The binder covers a mostly helical surface of the negative transcriptional regulator of the cel operon from Enterobacterales. Target helices and an adjoining loop form a patch of nonpolar side chains, with polar and charged residues around its edge.

Target sequence: MRRRAQAPHHASALLFQRLAMDLPASPSLDKLAHDSALRKETVIRAVKQDTGLTPASLINMARIEYAKTRLRAGDPIADVGYQAGFADQSHFHKTFVSYTAATPRQYAQSRSISDNK

The starting design is a helical minibinder of 93 residues: SAMARALGIRYAVIAAILLPIAGKMGLSREELERLASDRRGARELRRIVRAYPPESPEDRRLLEEAEKLFDLADAVYRHFARKEAREARRGLR

Predicted complex (target, then binder):
């Protein structure tokens, strides 16, 4: 039985609030689950139901959007991955390409790198 | 698409963040909520936000938080648009 349209689950609203307030110090799934008083699996399901994405994917997308802001501001590419909360440059680079279809260097050299808008 | 409708939850959070300063931006609560109801309205809201000069450090913080969520909403939308286009090319609809 399909429910009527409803307000977002508390875990989803909390995640978006924390991504807006705390970047680059984004929340962990553990902290989000604790703050929501839910098990991690329940948080994952709720966020995926509300958004179509896992908390990990949303956190990484938010980190990449933050990185794009730093690159446009002229911050050195070598620093931006760590500023955005990535533990190493290889993971930052792969994630950036995955979400933007461009490398950080390509993005920094262009004001408007789009996903074919 | 079902995924595009799910994106509206992010706009609701943006509206909640902006509500304390909506009047300063010339928006009633009802107008703010209407603009936050879909992607086209959210684009208009973003233009209003970007045009508003913050009157205090607190107003600046709220505008910055909203801008981060606008960026994230666009990223999620692009993600699903790219996924749908990829599936259409493979005939996986």
């Amino acid at each position: 039985m399909r429910r009527r349209a409803q307000a977002p689950h508390h875990a989803s609203a909390l995640l978006f609030q924390r991504l807006a307030m705390d970047l680059p110090a984004s929340p962990s799934l553990d902290k989000l689950a604790h703050d929501s008083a839910l098990r991690k699996e329940t948080v994952i399901r709720a966020v995926k139901q509300d958004t179509g994405l896992t908390p990990a994917s949303l956190i990484n997308m938010a980190r990449i959007e933050y990185a794009k802001t730093r690159l446009r501001a002229g911050d050195p590419i070598a620093d931006v991955g760590y500023q955005a909360g990535f533990a190493d440059q290889s993971h930052f680079h792969k994630t950036f390409v995955s979400y933007t279809a461009a490398t950080p260097r390509q993005y920094a050299q262009s004001r408007s790198i789009s996903d074919n808008k | 698409s079902a995924m595009a409708r799910a994106l509206g939850i992010r706009y609701a959070v943006i509206a909640a963040i902006l509500l304390p300063i909506a009047g300063k931006m010339g928006l009633s609560r009802e107008e703010l909520e209407r603009l936050a109801s879909d992607r086209r309205g959210a684009r208009e809201l973003r233009r209003i936000v970007r045009a508003y000069p913050p009157e205090s450090p607190e107003d600046r913080r709220l505008l910055e938080e909203a801008e981060k969520l606008f960026d994230l909403a666009d990223a999620v939308y692009r993600h699903f648009a790219r996924k749908e286009a990829r599936e259409a090319r493979r005939g996986l609809r």

All structures and outcomes here are computed predictions, and none has been tested by experiment. Each mutant is made from, and compared with, the best design so far, called the parent sequence. Mutations always refer to the binder, which initially meets the target through helices 1 and 4.

## Mutant 1: V76F/R78K

Should I expect V76F/R78K to leave binding intact, or change it? Change it, much for the worse, the prediction says.

In the parent sequence, binder V76 rests on target L53, and binder R78 forms a salt bridge with target E65. The mutant cannot be placed reliably on the target. Phenylalanine may crowd the patch, or the shorter lysine may pair less well, but the two effects cannot be separated.

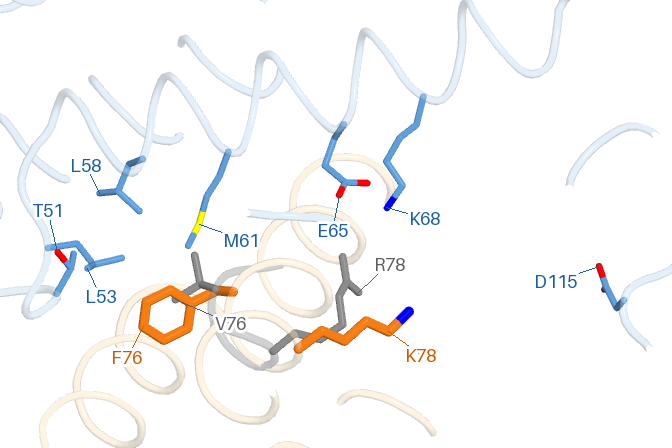
V76F/R78K near target L53, M61 and E65, with old side chains gray, new ones orange and target residues blue. Throughout, dashed lines are the polar contacts of just the one model drawn; the text counts only contacts that most of the models share.

## Mutant 2: E65Q/D71R/R78E

Tighter or looser binding after E65Q/D71R/R78E? Neither, really, as modelled, so the parent sequence stays.

Binder Q65 keeps the contacts with target A20 and M21. Binder position 71 trades one like-charge neighbour, target E65, for another, target R72, and now touches target T69. The salt bridge from binder position 78 disappears, perhaps offset by new helix 1 contacts with target A13 and Q49.

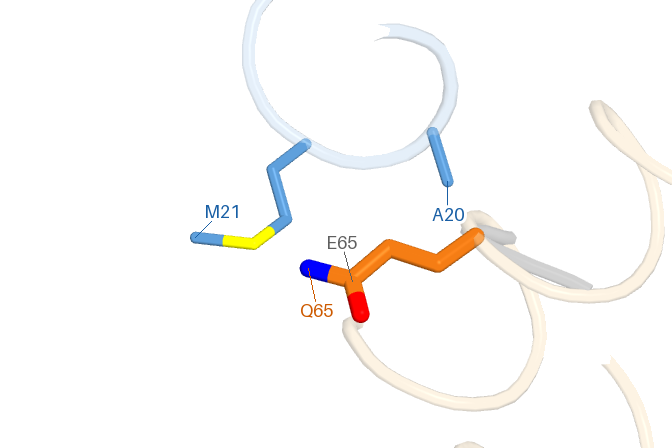
E65Q beside target A20 and M21.

## Mutant 3: E65F/L69I/R82N

Would E65F/L69I/R82N be a stronger or a weaker candidate for binding? Weaker, it seems from the prediction.

Binder F65 still meets target A20 and M21, and binder I69 touches target F16 as well as A20. Binder position 82 loses a glancing contact around target Y99. These small differences do not readily explain the decline.

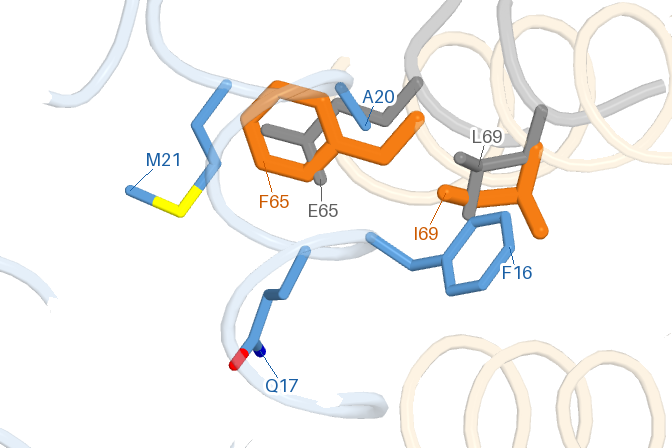
E65F/L69I with target F16, A20 and M21.

## Mutant 4: H79I

Should I expect H79I to preserve binding, or alter it? Alter it, with a large predicted loss.

Binder H79, on helix 4, lies against target L53 and M61. With isoleucine there, no convincing complex emerges. Being nonpolar is apparently not enough, and the flat, polar histidine ring may fit where a branched side chain does not.

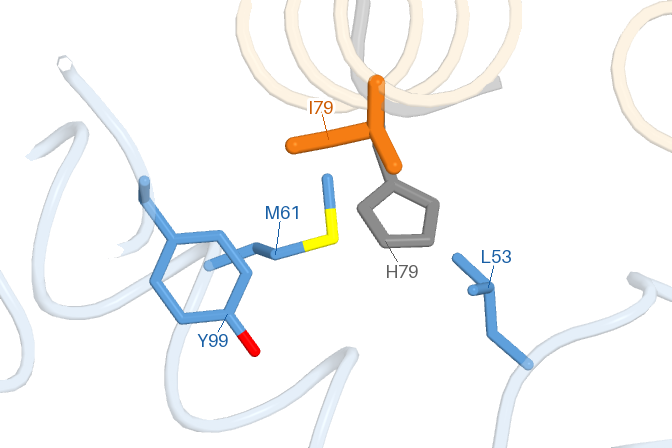
H79I near target L53, M61 and Y99.

## Mutant 5: I9M

Tighter or looser binding after I9M? Neither is predicted, and I9 is retained.

Binder I9, on helix 1, contacts target P8, F16 and D50. Methionine keeps P8 but exchanges the others for target Q6. A flexible nonpolar side chain may be able to compensate by finding different neighbours.

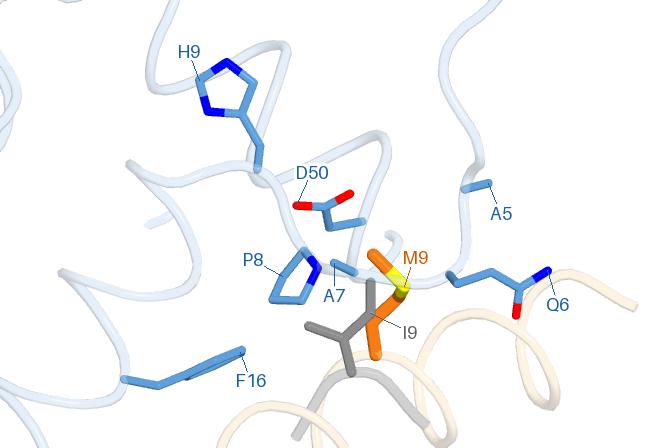
I9M among target Q6, P8, F16 and D50.

## Mutant 6: D71P

Would D71P make a stronger or a weaker candidate? A weaker one, by the computation.

Proline removes the like-charge pairing of binder D71 with target E65, but hardly reaches that residue. The binder shifts, and its own E65 loses contact with target A20. Proline lacks the backbone hydrogen that a helix uses for hydrogen bonding, so distortion of helix 4 may outweigh any electrostatic relief.

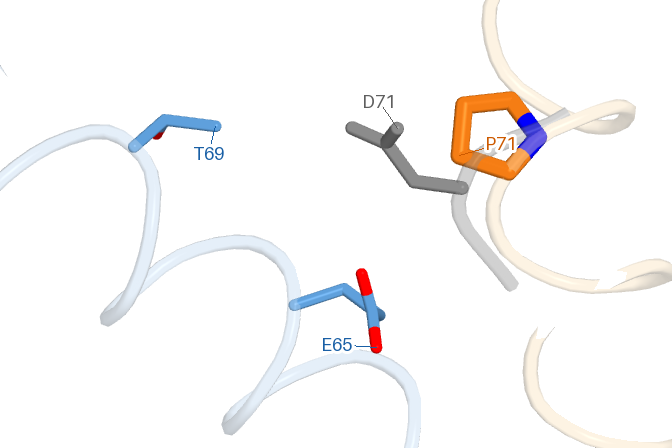
D71P beside target E65 and T69.

## Mutant 7: K68Y

Should I expect K68Y to leave binding as it is, or change it? Change it: predicted binding is far worse.

Binder K68 leans on target A20, whereas the tyrosine mutant finds no dependable binding position. A rigid aromatic ring may be too bulky for a space that accepts a slender, flexible lysine.

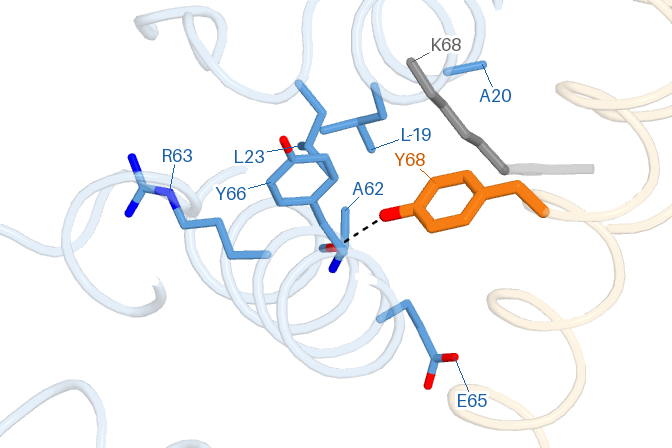
K68Y near target L19, A20, L23 and E65.

## Mutant 8: M3Q/E65D/H79V

Tighter or looser binding after M3Q/E65D/H79V? Looser, according to the model.

Binder position 3 has no lasting target contact before or after. The shorter binder D65 keeps target A20 but loses M21, while binder V79 keeps target M61 but loses L53. Reduced reach could explain the result, despite contacts gained elsewhere, though no single mutation can be blamed.

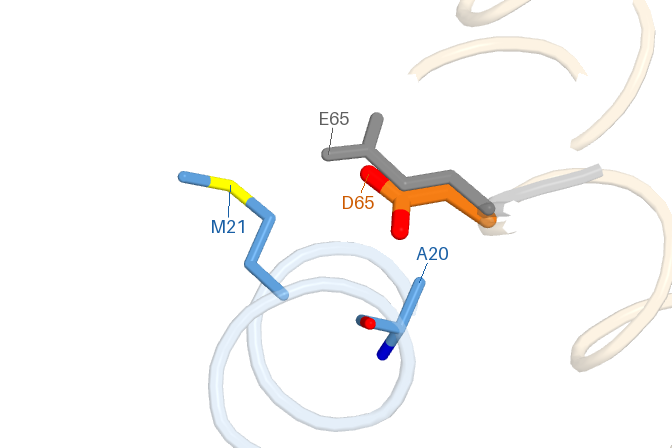
E65D beside target A20 and M21.

## Mutant 9: E65Q/V76I

Would E65Q/V76I be a stronger or a weaker candidate? Stronger, the prediction suggests, and it becomes the parent sequence.

Binder Q65 sheds a charge while still touching target A20 and M21. Where binder V76 met target L53, the slightly larger isoleucine also reaches target F16, L58 and M61. Elsewhere, binder R5 hydrogen-bonds to the backbone of target Q49, and binder E33 pairs with target R4. Fuller nonpolar packing is a plausible cause, but neither mutation is tested alone.

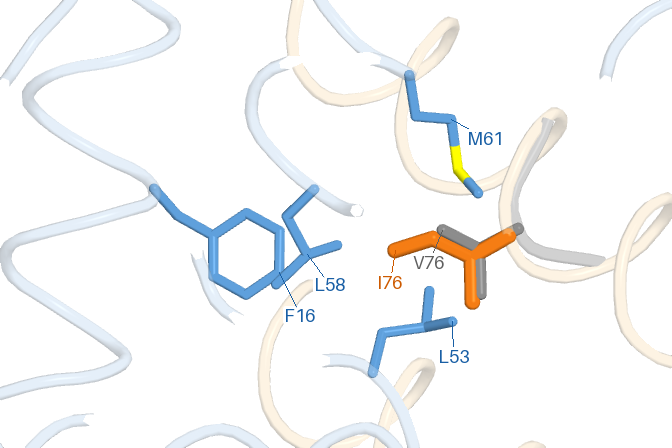
V76I with target F16, L53, L58 and M61.

## Mutant 10: F80H

Should I expect F80H to leave binding intact, or change it? Leave it intact, as modelled, and the parent sequence is unchanged.

Binder F80 covers target loop residues G52 and L53. Histidine keeps G52 and hydrogen-bonds to the backbone of target T51. That bond may balance the loss of L53, of binder I9's contact with target F16, and of binder E33's salt bridge.

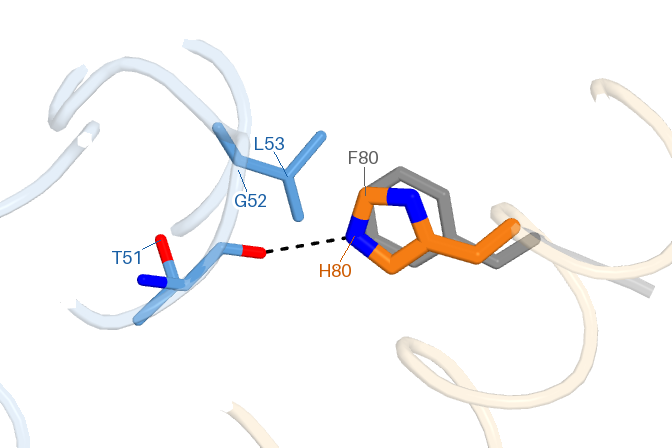
F80H beside target T51, G52 and L53.

## Mutant 11: D71Y/R78Y

Tighter or looser binding after D71Y/R78Y? Much looser, by prediction.

Binder position 71 moves from target E65 to T69, and tyrosine at binder position 78 leaves the salt bridge to target E65 unreplaced. Binder E33 also parts from target R4. Lost charge pairs may contribute, although mutant 2 gives up R78 without a net cost.

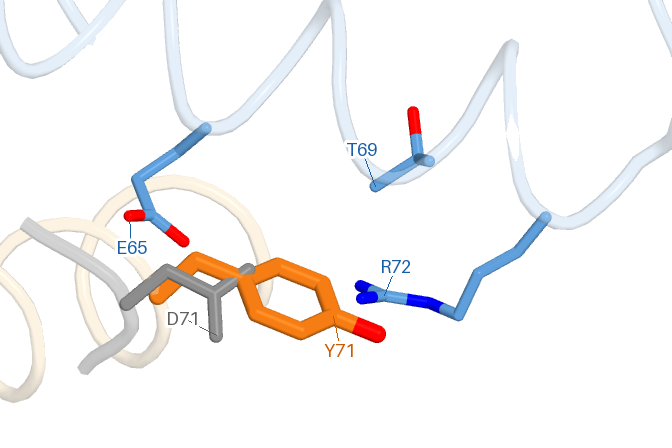
D71Y near target E65, T69 and R72.

## Mutant 12: A51R/I76V/F80H

Would A51R/I76V/F80H be a stronger or a weaker candidate? Stronger, it seems from the model. It becomes the parent sequence, retaining Q65 and restoring the original V76.

Binder R51, on helix 3, makes no stable target contact, and binder V76 keeps only target M61. Binder H80 bonds to the backbone of target T51 while preserving the contacts with target G52 and L53. The binder resettles, bringing its R5 onto target T51 and G52 and its L72 onto target L58, while some helix 1 contacts lapse. Since F80H alone is neutral, the gain appears to need at least one of the other mutations.

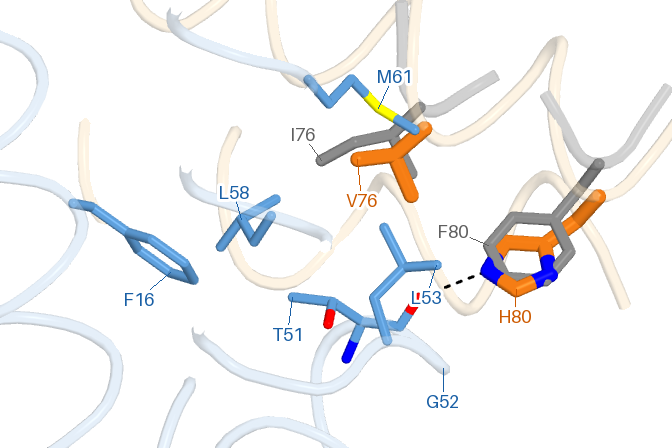
I76V/F80H with target T51, G52, L53 and M61.

## Mutant 13: R5E/G8E

Should I expect R5E/G8E to preserve binding, or change it? Change it, for the worse, in the prediction.

Binder R5 lies on target T51 and G52, but its replacement only grazes target D50, and binder E8 finds no consistent partner. The binder shifts. Lost packing and added negative charge near the acidic target D50 are both possible causes.

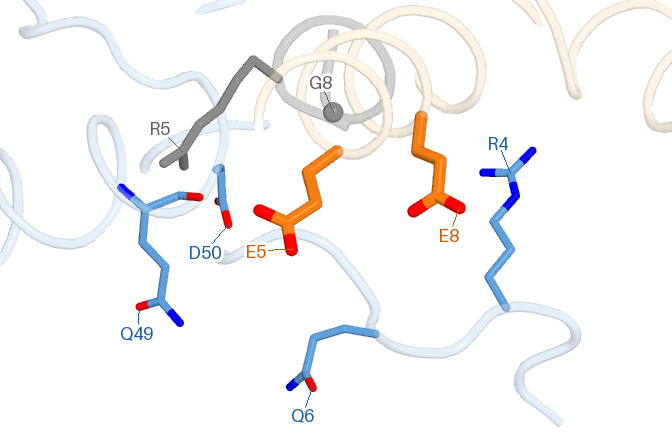
R5E/G8E near target Q49 and D50, with the old binder laid onto the new pose.

## Mutant 14: L69I

Tighter or looser binding after L69I? Looser, as computed.

Both side chains at binder position 69 touch target F16 and A20, so the contacts leave this unexplained. Isoleucine branches closer to the backbone and may suit the helix or the local fit less well. The same mutation could have contributed to the result for mutant 3.

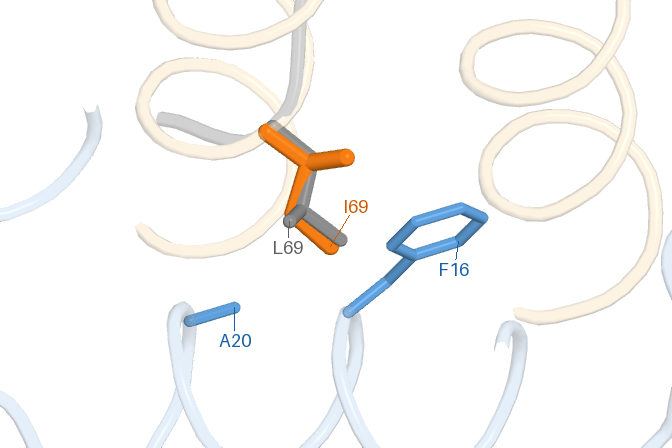
L69I beside target F16 and A20.

## Mutant 15: A12R/R90E

Would A12R/R90E make a stronger or a weaker candidate? A far weaker one is predicted.

The small binder A12 sits against target P8 and F16, whereas arginine merely brushes target A7 and P8. The binder moves, and its R5 and I9 leave target T51. Binder position 90 has no regular partner in either form. A long, charged residue may fit poorly at position 12, but its effect is not isolated.

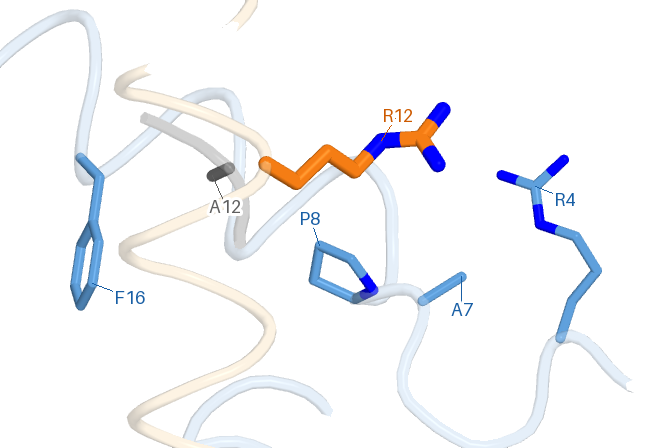
A12R near target A7, P8 and F16.

## Mutant 16: L69W

Should I expect L69W to leave binding intact, or alter it? Alter it, and the modelled decline is large.

Binder L69 nestles against target F16 and A20. With tryptophan, the binder has no well-defined place on the target. As both an isomer of leucine and a much larger residue fare worse, this spot seems to select for shape as well as nonpolar character.

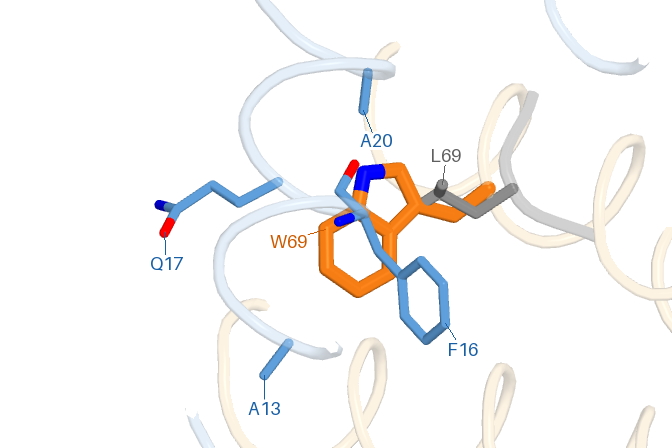
L69W among target A13, F16, Q17 and A20.

## Mutant 17: I9M/L72P/R82M

Tighter or looser binding after I9M/L72P/R82M? Far looser, the model indicates.

In the parent sequence, binder I9 touches target F16 and T51, binder L72 meets target L58, M61 and A62, and binder R82 bonds to the backbone of target Y99. The mutant yields no trustworthy arrangement. Proline within helix 4 is a natural suspect, especially as I9M is tolerated in an earlier background, but any of the three could contribute.

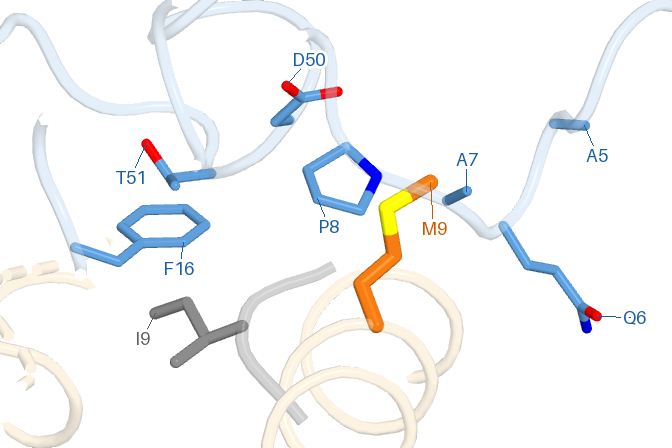
I9M near target P8, F16 and T51, with the mutant laid onto the earlier design's pose.

## Mutant 18: R10M

Would R10M be a stronger or a weaker candidate? Far stronger, by prediction, and it becomes the parent sequence.

Before the mutation, binder R10 has no persistent target contact, whereas methionine settles against target F16. The binder repositions: its A6 touches target T51 and forms a backbone-to-backbone hydrogen bond with target D50, while its R5 and I9 leave T51. An uncharged, flexible side chain probably suits the aromatic ring better and helps seat helix 1.

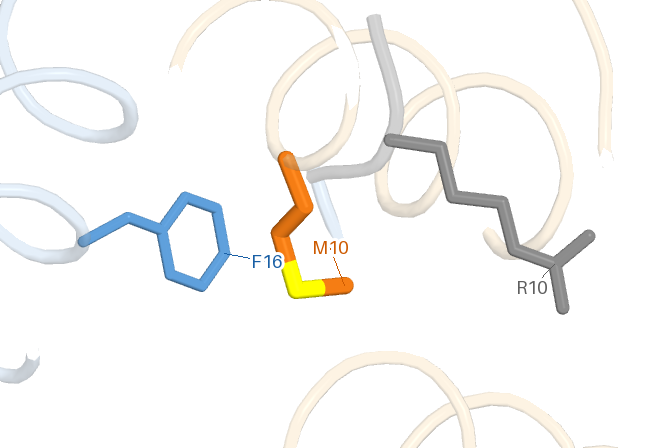
R10M beside target F16.

## Mutant 19: D71N/L72M/R78N

Should I expect D71N/L72M/R78N to leave binding intact, or change it? Change it, greatly for the worse, as modelled.

Binder N71 removes a like-charge pairing but scarcely meets target E65, and binder N78 loses the salt bridge to it. Binder M72 keeps target M61 and A62 but trades F16 for L58, while binder V76 loses target L53. Altered packing and lost charge pairing may both matter.

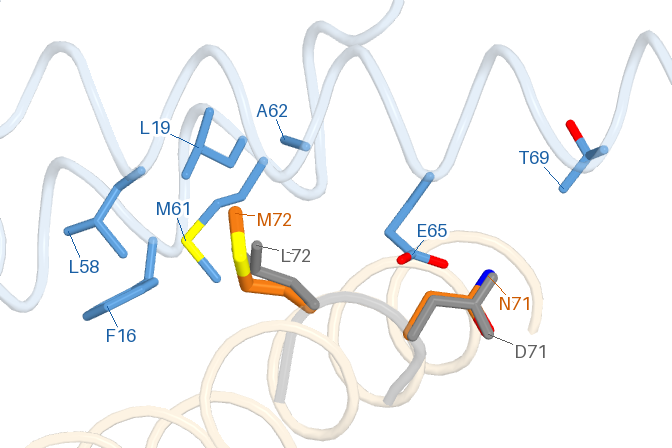
D71N/L72M with target F16, L58, M61, A62 and E65.

## What the target wants from a binder

The best design is mutant 18, which carries R10M/A51R/E65Q/F80H and is predicted to bind far better than the start: SAMARALGIMYAVIAAILLPIAGKMGLSREELERLASDRRGARELRRIVRRYPPESPEDRRLLEQAEKLFDLADAVYRHHARKEAREARRGLR

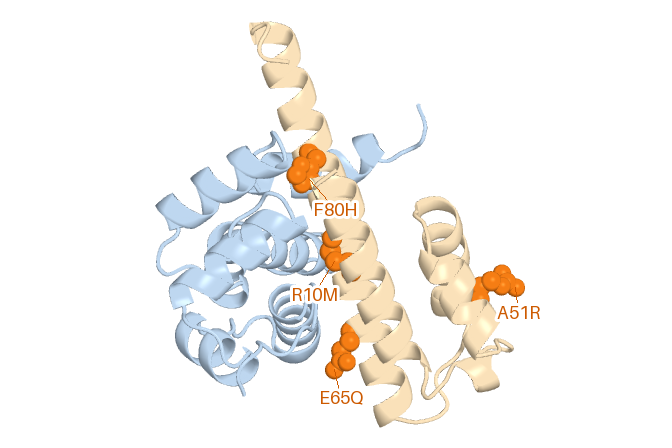
The whole final complex, with the target pale blue, the binder pale orange and side chains that differ from the start as orange spheres.

The predictions favor nonpolar cover for target F16, A20, L53 and M61. On binder helix 1, I9 and M10 both meet target F16, and methionine at position 10 is the only mutation that improves predicted binding on its own. On helix 4, binder L69, L72, A75, V76 and H79 line the patch. Leucine is preferred at 69 and histidine at 79 over the alternatives tried, while 76 accepts valine or isoleucine.

Around the edge, the favored design uses polar groups to reach the target backbone: binder R5 to Q49, K68 to L23, H80 to T51 and R82 to Y99. Binder Q65 spans target A20 and M21, and binder R78 pairs with target E65, although that bridge is dispensable in one combination. The separate benefits of binder Q65, R51 and H80 remain unproven.

The predictions discourage proline in helix 4, tyrosine at binder position 68, tryptophan at 69, and isoleucine at 69 or 79. With less certainty, because the mutations come in combinations, they also discourage phenylalanine at 76, glutamate at 5 and 8, and arginine at 12. Binder D71 sits near a like charge, yet no mutant that replaces it improves predicted binding, so an apparent flaw is best judged together with the packing around it.